Student: A tyrosine on a target helix meets both the charged and the oily side chains of this 77-residue minibinder. The target is replication factor A protein 3 from Neocallimastigaceae.

Target: MEDSVVIPRINSSMFREYRDRIVRVVGQVLSTGNNNTIFLTTSDQGNINVTVNHMRAPYENSRFVEVIGQVTGDDSITETSPALSLGDNFDLESYNKLIQYQRKFTDIF

Starting binder: SSSSEEERLEKIQKYQLQYLRKREIIRRKIRELEDEEDDDDDDDEDRRKRKLKIEQLREILNVWEREYMNKMEQLLQ

Predicted structure:
């Protein structure tokens, strides 16, 4: 895998702009359901759905997760890598600020 | 099995390298901005904008560190 590939960090308001792209999104687990769909609240407080293609354990074991996947709709993402647990104590508000700052510091994101 | 443990160790090493690279990029940017603070051509607005940029970069460092520590804590359990 080449190191030049950058996976952008996005929030729910950016999903339409990033349709079909591989992205990184962080959120709080709302529900894990009985199927391969997980619902998250993102750091800009949008609700998104995740189609799970890997282990469900990260979503069941943590309040906060990072999802890497392809945007498939205005509020939908399909996993391309296993989700990453962020534990139960993650500061979504600060994470939202990080996303807002990346437009200002494009040479480091 | 031992294969699963090897995959976990590789993931740990990957996140460490990624974090250290990101941290150094930001630290270098902060050092560059701090070196500009003694420029005689700067007006008060330039100094204020530079100070704000440094503070925002430090916020970014804190968020990346917290993200990294959370990921490592989960992987090391």
């Amino acid at each position: 895998m080449e190191d030049s590939v950058v996976i952008p960090r996005i929030n729910s308001s950016m999903f339409r702009e990033y349709r079909d792209r591989i992205v990184r999104v962080v959120g709080q687990v709302l529900s894990t359901g009985n199927n391969n769909t997980i619902f998250l609240t993102t750091s800009d407080q949008g609700n998104i759905n995740v189609t799970v293609n890997h282990m469900r354990a990260p979503y069941e074991n943590s309040r906060f997760v990072e999802v890497i996947g392809q945007v498939t709709g205005d509020d939908s993402i399909t996993e391309t890598s296993p989700a990453l647990s962020l534990g139960d104590n993650f500061d979504l508000e600060s994470y939202n600020k990080l996303i807002q700052y990346q437009r200002k510091f494009t040479d480091i994101f | 099995s031992s294969s699963s443990e090897e995959e976990r160790l590789e993931k740990i090493q990957k996140y460490q390298l990624q974090y250290l690279r990101k941290r150094e990029i930001i630290r270098r940017k902060i050092r560059e901005l701090e070196d500009e603070e003694d420029d005689d051509d700067d007006d008060d607005e330039d100094r204020r904008k530079r100070k704000l940029k440094i503070e925002q970069l430090r916020e970014i460092l804190n968020v990346w560190e917290r993200e990294y520590m959370n990921k490592m804590e989960q992987l090391l359990q």

Tutor: That is Tyr101. Every structure and binding effect here is predicted, and none is measured. Each design makes replacements in the incumbent, the best binder so far; the partners we name for those positions belong to the target.

Student: Take K14A, R27Q, N70T and Q77A. Only Asn70 has steady contacts, hydrogen bonding to the backbone of Leu86 and Asn89. Do they impair binding?

Tutor: Yes, predicted binding is impaired, and no reliable pose emerges. Threonine may be too short for those bonds, though the effect is shared among the replacements.

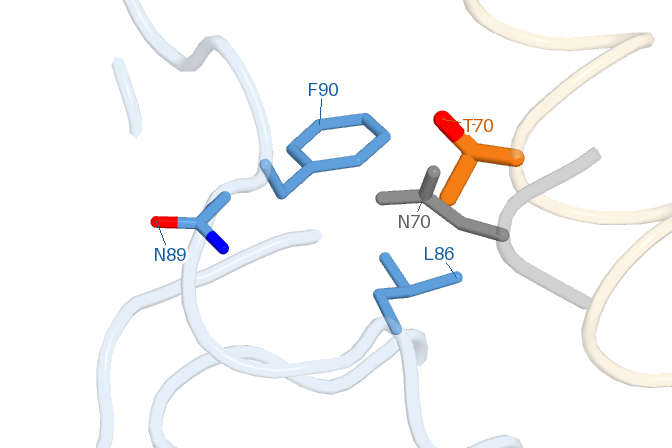
N70T near target Leu86, Asn89 and Phe90, with the old side chain gray, the new one orange and target residues blue. The close-ups each come from a single predicted structure, whose polar contacts are dashed; only those that persist from model to model count as bonds in the text.

Student: Are I25L, Q56N, E59Q and K71R favourable? Ile25 grazes Ile108, Gln56 hydrogen bonds to Lys104, and Glu59 and Lys71 pair with Lys97 and Glu66 respectively.

Tutor: Unfavourable, by prediction, with the pose uncertain. Neutralizing Glu59 removes a salt bridge, one plausible cost.

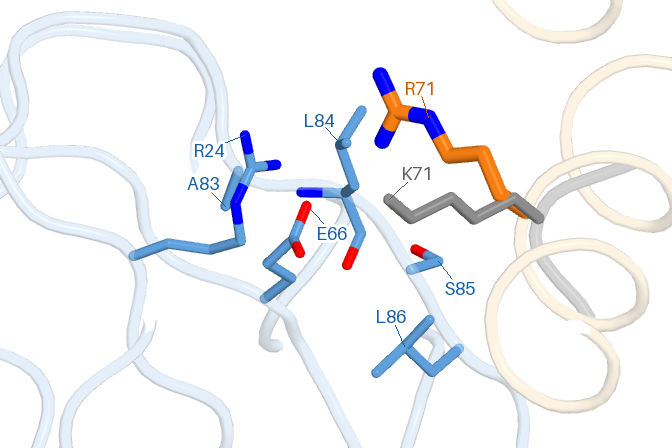
K71R overlaid on the earlier pose, near target Arg24, Glu66 and Leu84.

Student: Ser3 has no steady partner, while Val63 touches Ser94, Tyr95 and Leu98. True or false: S3F with V63I would favor binding.

Tutor: True, the predicted gain is large, and this becomes the incumbent. Phe3 reaches Pro82; Ile63 keeps Ser94 and Leu98, while Asn70 loses its backbone bonds. Extra nonpolar burial could explain the gain, from either replacement or both.

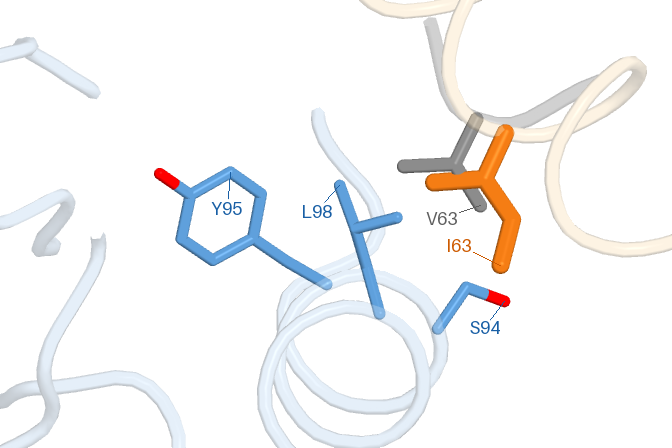
V63I beside target Ser94, Tyr95 and Leu98.

Student: Do F3L, K22E, K29R and E67D make the binder less effective? Phe3 touches Pro82, Lys22 lies near Arg9, Lys29 brushes Asp107 and Ile108, and Glu67 bridges to Arg9.

Tutor: Yes, far less effective in the model, which cannot place it reliably. Shorter side chains might fall short of Pro82 and Arg9.

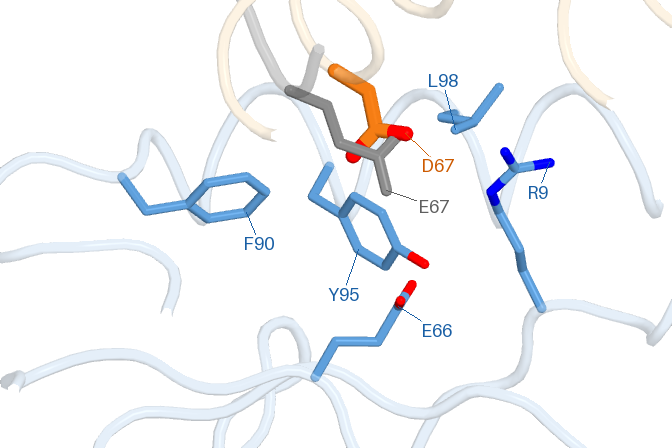
E67D near target Arg9, Glu66 and Phe90.

Student: Do K22F and L57K impair binding? Lys22 faces the like charge of Arg9, and Leu57 rests against Phe105.

Tutor: Yes, severe impairment is predicted, with no trustworthy pose. Placing a charge against Phe105 probably costs more than relieving repulsion could repay.

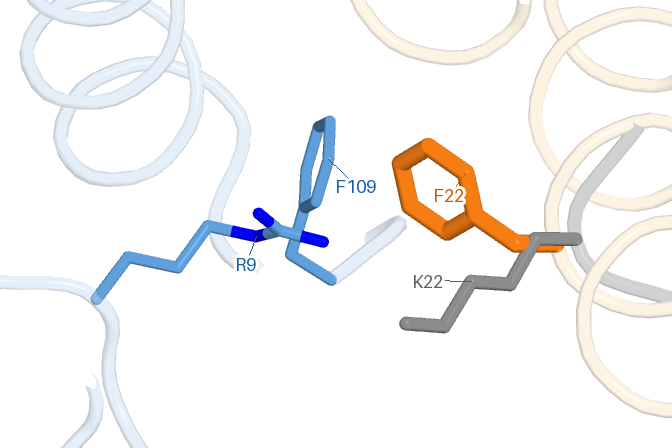
K22F overlaid on the earlier pose, near target Arg9 and Phe109.

Student: Are I25M, L57F, I63W and K71R favourable? The old residues respectively skim Ile108, touch Phe105, cover Ser94 and Leu98, and pair with Glu66.

Tutor: Strongly unfavourable, as computed. Met25 and Phe57 contact Ile108, and Trp63 spreads to Arg9 and Tyr95, but binder Trp64 loses Leu98 and binder Tyr15 loses Leu84. Arg71 nears Arg9 as well as Arg24. Bulk and repulsion may outweigh the added contact.

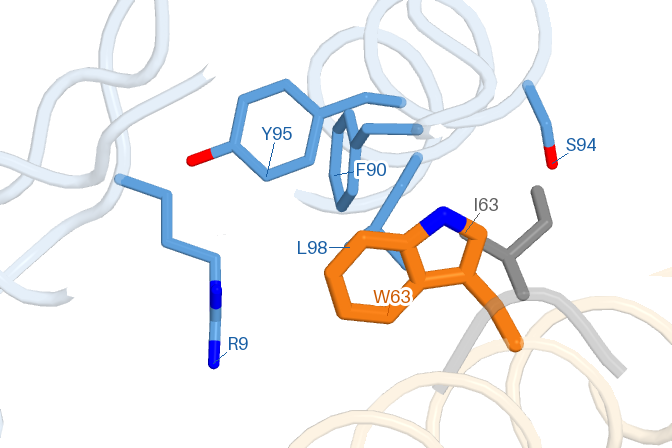
I63W among target Arg9, Ser94, Tyr95 and Leu98.

Student: Consider K29R, I63F, R66Q and K71R. Lys29 grazes Asp107, Ile63 lies on Leu98, binder Arg66 hydrogen bonds to Ser94, and Lys71 pairs with Glu66. True or false: these would favor binding.

Tutor: False; they are expected to disfavor it heavily, and the pose is unresolved. An aromatic at 63 again comes with Arg71, so either could be responsible, as could the others.

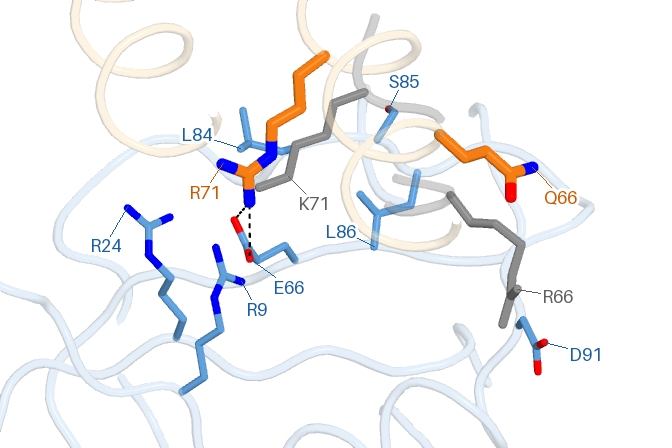
K71R and R66Q near target Arg24, Glu66 and Asp91.

Student: Do Q56N, I60L, I63L and R66S make it less effective? Gln56 bonds to Lys104, Ile60 nestles among Leu98, Tyr101, Phe105 and Phe109, and Ile63 and Arg66 meet Ser94.

Tutor: Yes, much less effective by prediction, without a dependable pose. Leucine branches differently from isoleucine and may fit poorly, while the shorter polar residues may miss their hydrogen bonds.

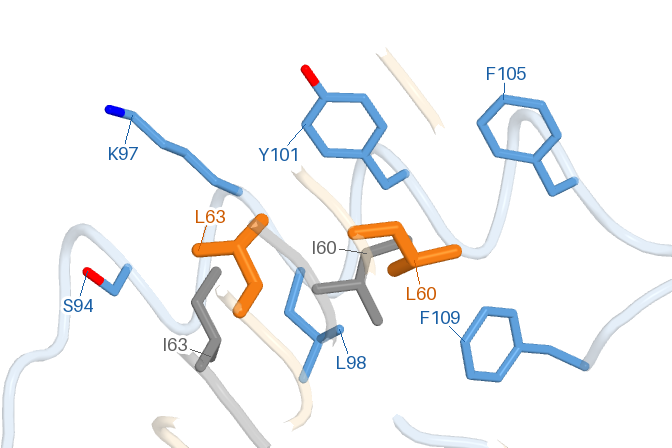
I60L and I63L beside target Leu98, Tyr101, Phe105 and Phe109.

Student: Lys29 lightly touches Asp107 and Ile108, and Lys53 leans on Phe105. Do K29F and K53R impair binding?

Tutor: Yes, the computed loss is large and the placement unclear. Phe29 gives up a positive charge near Asp107, but such modest contacts hardly explain the size.

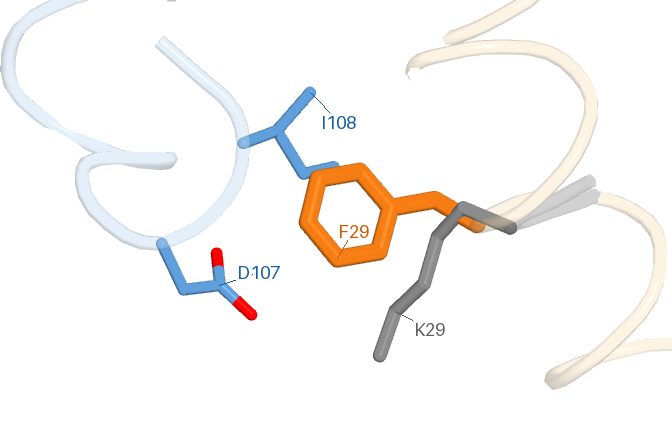
K29F overlaid on the earlier pose, near target Asp107 and Ile108.

Student: Are I26M, K53I, E59K and W64I favourable? Ile26 touches Ile108, Lys53 touches Phe105, Glu59 binds Lys97 and Tyr101, and Trp64 covers Leu98 and Phe109.

Tutor: Very unfavourable in the prediction, which settles on no pose. Reversing the charge opposite Lys97 is a natural suspect, since attraction becomes repulsion.

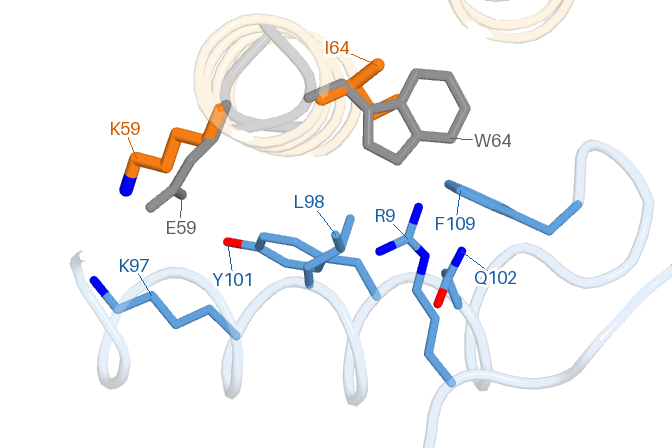
W64I and E59K overlaid on the earlier pose, near target Lys97, Leu98, Tyr101 and Phe109.

Student: Lys22 sits near Arg9, and Gln74 lies along Ser85, Leu86 and Gly87. True or false: K22R with Q74F would favor binding.

Tutor: False; predicted binding is about the same, so the incumbent stays. Arg22 has no steady partner, Phe74 touches only Ser85, and Asn70 regains its backbone bonds. Small gains and losses may cancel.

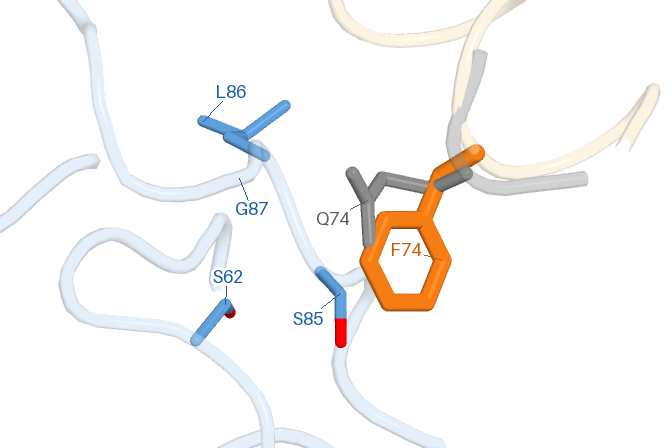
Q74F beside target Ser85, Leu86 and Gly87.

Student: Do S2F, E32R, E59D and Q74E make it less effective? Ser2 touches Met55, Glu32 has no steady partner, Glu59 binds Lys97 and Tyr101, and Gln74 follows Ser85 through Gly87.

Tutor: No, it is modelled as more effective and becomes the incumbent. Phe2 spreads over Met55, Ala57, Pro58 and Asn61. Asp59 and Glu74 keep their predecessors' contacts, Arg32 stays free, and Asn70 recovers its backbone bonds. The new aromatic contact is a likely contributor, though untested alone.

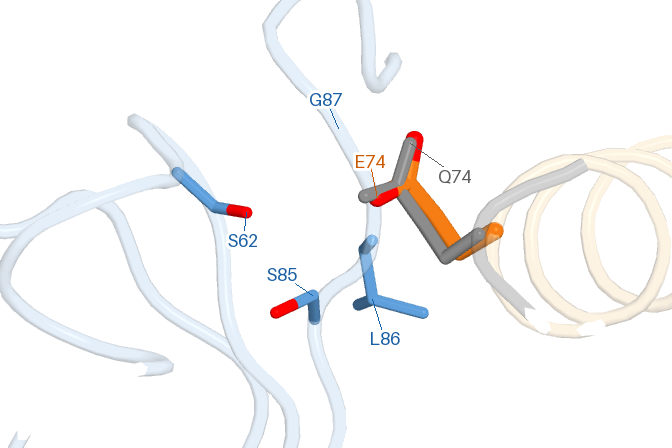
Q74E beside target Ser85, Leu86 and Gly87.

Student: Do F2N, K22D, L57F and W64A impair binding? Phe2 covers the Met55 patch, Lys22 neighbours Arg9, Leu57 meets Phe105, and Trp64 meets Leu98 and Phe109.

Tutor: Yes, greatly, according to the model, and no convincing pose remains. Stripping the rings from positions 2 and 64 probably sacrifices much nonpolar burial.

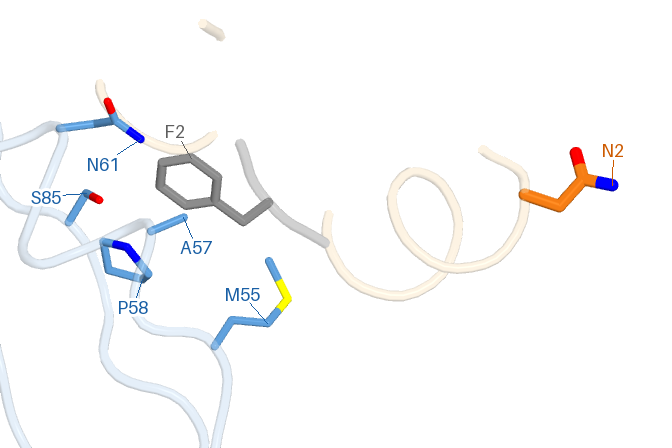
F2N overlaid on the earlier pose, near target Met55, Ala57, Pro58 and Asn61.

Student: Are F3L, D59S, I63V and K71R favourable? Their current partners include Pro82, Lys97, Leu98 and Glu66, respectively.

Tutor: Highly unfavourable, by prediction, with the pose in doubt. They undo both earlier replacements at 3 and 63 and remove the acid facing Lys97, any of which could matter.

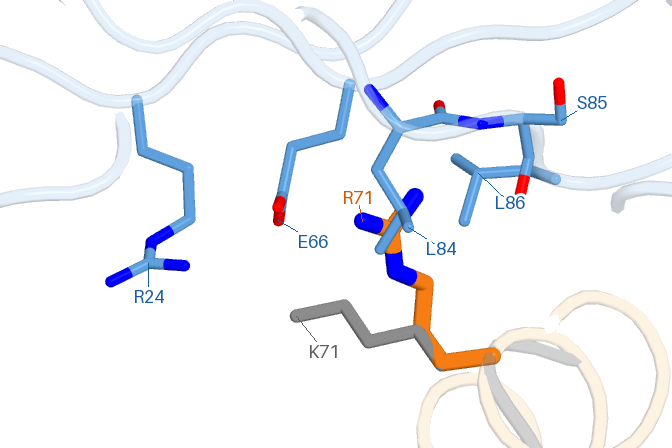
K71R overlaid on the earlier pose, near target Arg24, Glu66 and Leu86.

Student: Phe3 rests on Pro82, and Glu67 pairs with Arg9 while lying near Glu66. True or false: F3E with E67K would favor binding.

Tutor: False; they are predicted to disfavor it sharply. Glu3 loses Pro82. Lys67 pairs with Glu66 and touches Phe90 and Tyr95, but faces the like charge of Arg9. The new salt bridge apparently cannot offset the losses.

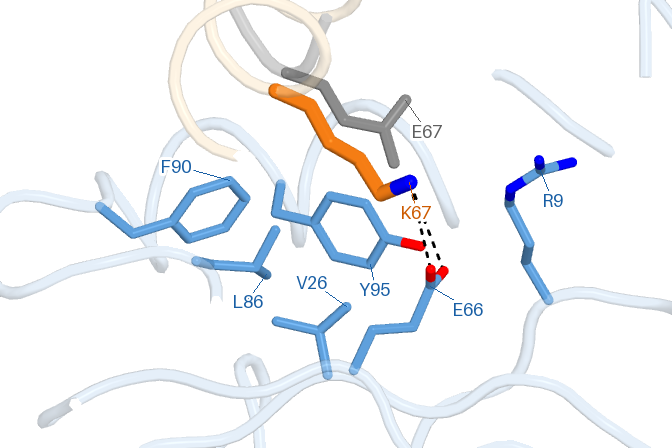
E67K among target Arg9, Glu66, Phe90 and Tyr95.

Student: Do R23K and Q56E make it less effective? Arg23 has no steady contact; Gln56 lies against Tyr101 and Phe105 and bonds to Lys104.

Tutor: No; it is computed to be about equally effective, and neither is kept. Glu56 retains the ring contacts and forms a salt bridge with Lys104, while binder Arg66 loses its bond to Ser94. An exposed ion pair may add little over a hydrogen bond.

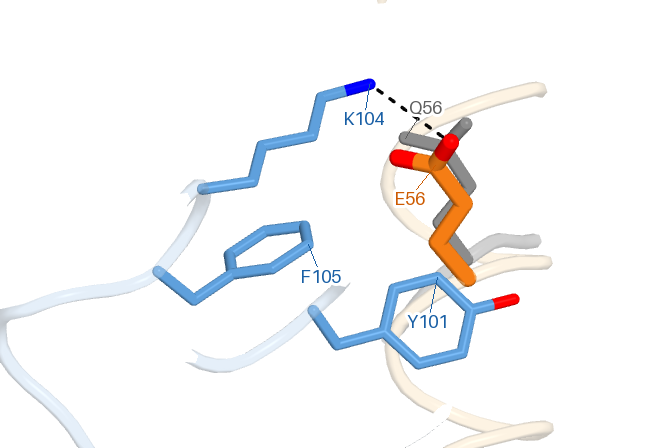
Q56E beside target Tyr101, Lys104 and Phe105.

Student: Do F2N, Y15L, K71L and E74D impair binding? Phe2 covers the Met55 patch, Tyr15 touches Leu84, Lys71 pairs with Glu66, and Glu74 follows Ser85 through Gly87.

Tutor: Yes, predicted binding is impaired. Asn2 and Leu15 lose their contacts, Leu71 keeps Leu84 and Leu86 but has no salt bridge, and Asp74 reaches only Ser85. The thinner coverage probably accounts for it.

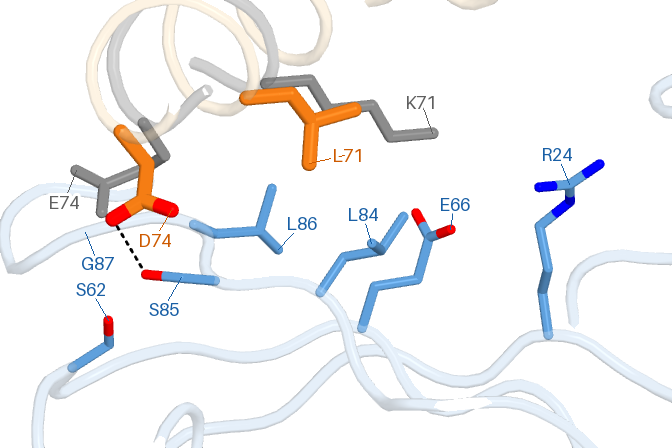
K71L and E74D near target Glu66, Leu84, Ser85 and Leu86.

Student: Are K22L, I25K, Q56E and W64L favourable? Lys22 is near Arg9, Ile25 has no steady partner, Gln56 bonds to Lys104, and Trp64 covers Leu98 and Phe109.

Tutor: Favourable, as predicted, giving a new incumbent. Leu22 sheds the repulsion and touches Phe109, while Leu64 keeps Leu98. Lys25 hydrogen bonds to the backbone of Asp107 and Ile108, Glu56 pairs with Lys104, and Asn70 loses its backbone bonds. Q56E looked neutral earlier, so the other replacements probably supply the gain.

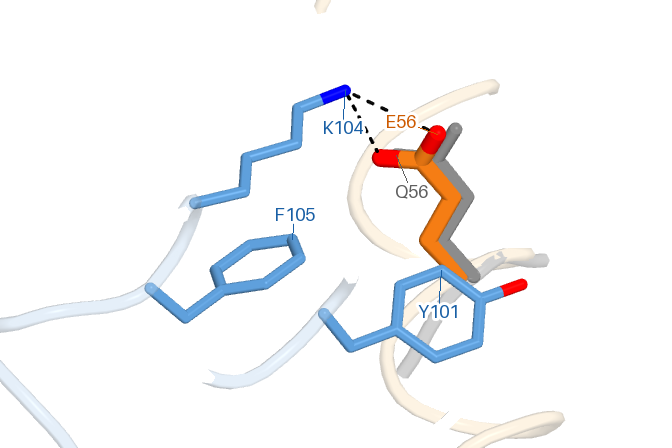
Q56E near target Tyr101, Lys104 and Phe105.

Student: Which design is best overall?

Tutor: That last one, predicted to bind far better than the start, with a confidently modelled interface. It carries S2F, S3F, K22L, I25K, E32R, Q56E, E59D, V63I, W64L and Q74E.

Final binder: SFFSEEERLEKIQKYQLQYLRLREKIRRKIRRLEDEEDDDDDDDEDRRKRKLKIEELRDILNILEREYMNKMEELLQ

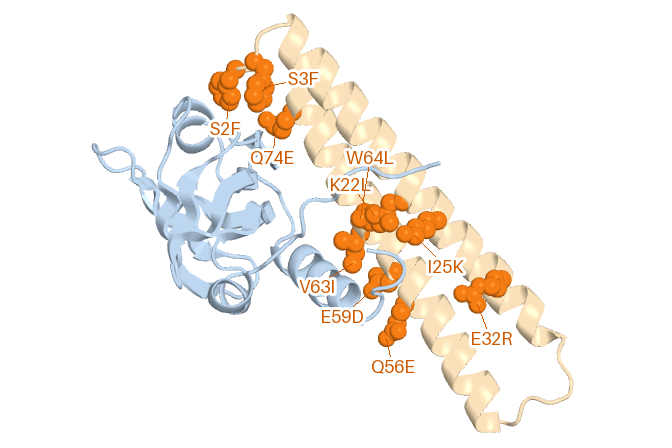
The final complex, with the target pale blue, the binder pale orange and side chains that differ from the start as orange spheres.

Student: What does this target want from a binder?

Tutor: The predictions favor medium aliphatic side chains at binder positions 22, 26, 57, 60, 63 and 64, covering target Leu98, Tyr101, Phe105, Ile108 and Phe109. Phenylalanines at 2 and 3 extend the interface to the Met55 patch and Pro82, and Tyr15 covers Leu84.

Around that core, they favor acids at 59 and 67 for target Lys97 and Arg9, lysine at 71 for Glu66, and lysines at 25 and 29 near Asp107. Position 56 accepts glutamine or glutamate. They disfavor designs with charge reversals at 59 or 67, lysine at 57, aromatics at 63, arginine at 71, or loss of the rings at 2 or 3. Replacements always come in groups here, so each single preference remains an inference.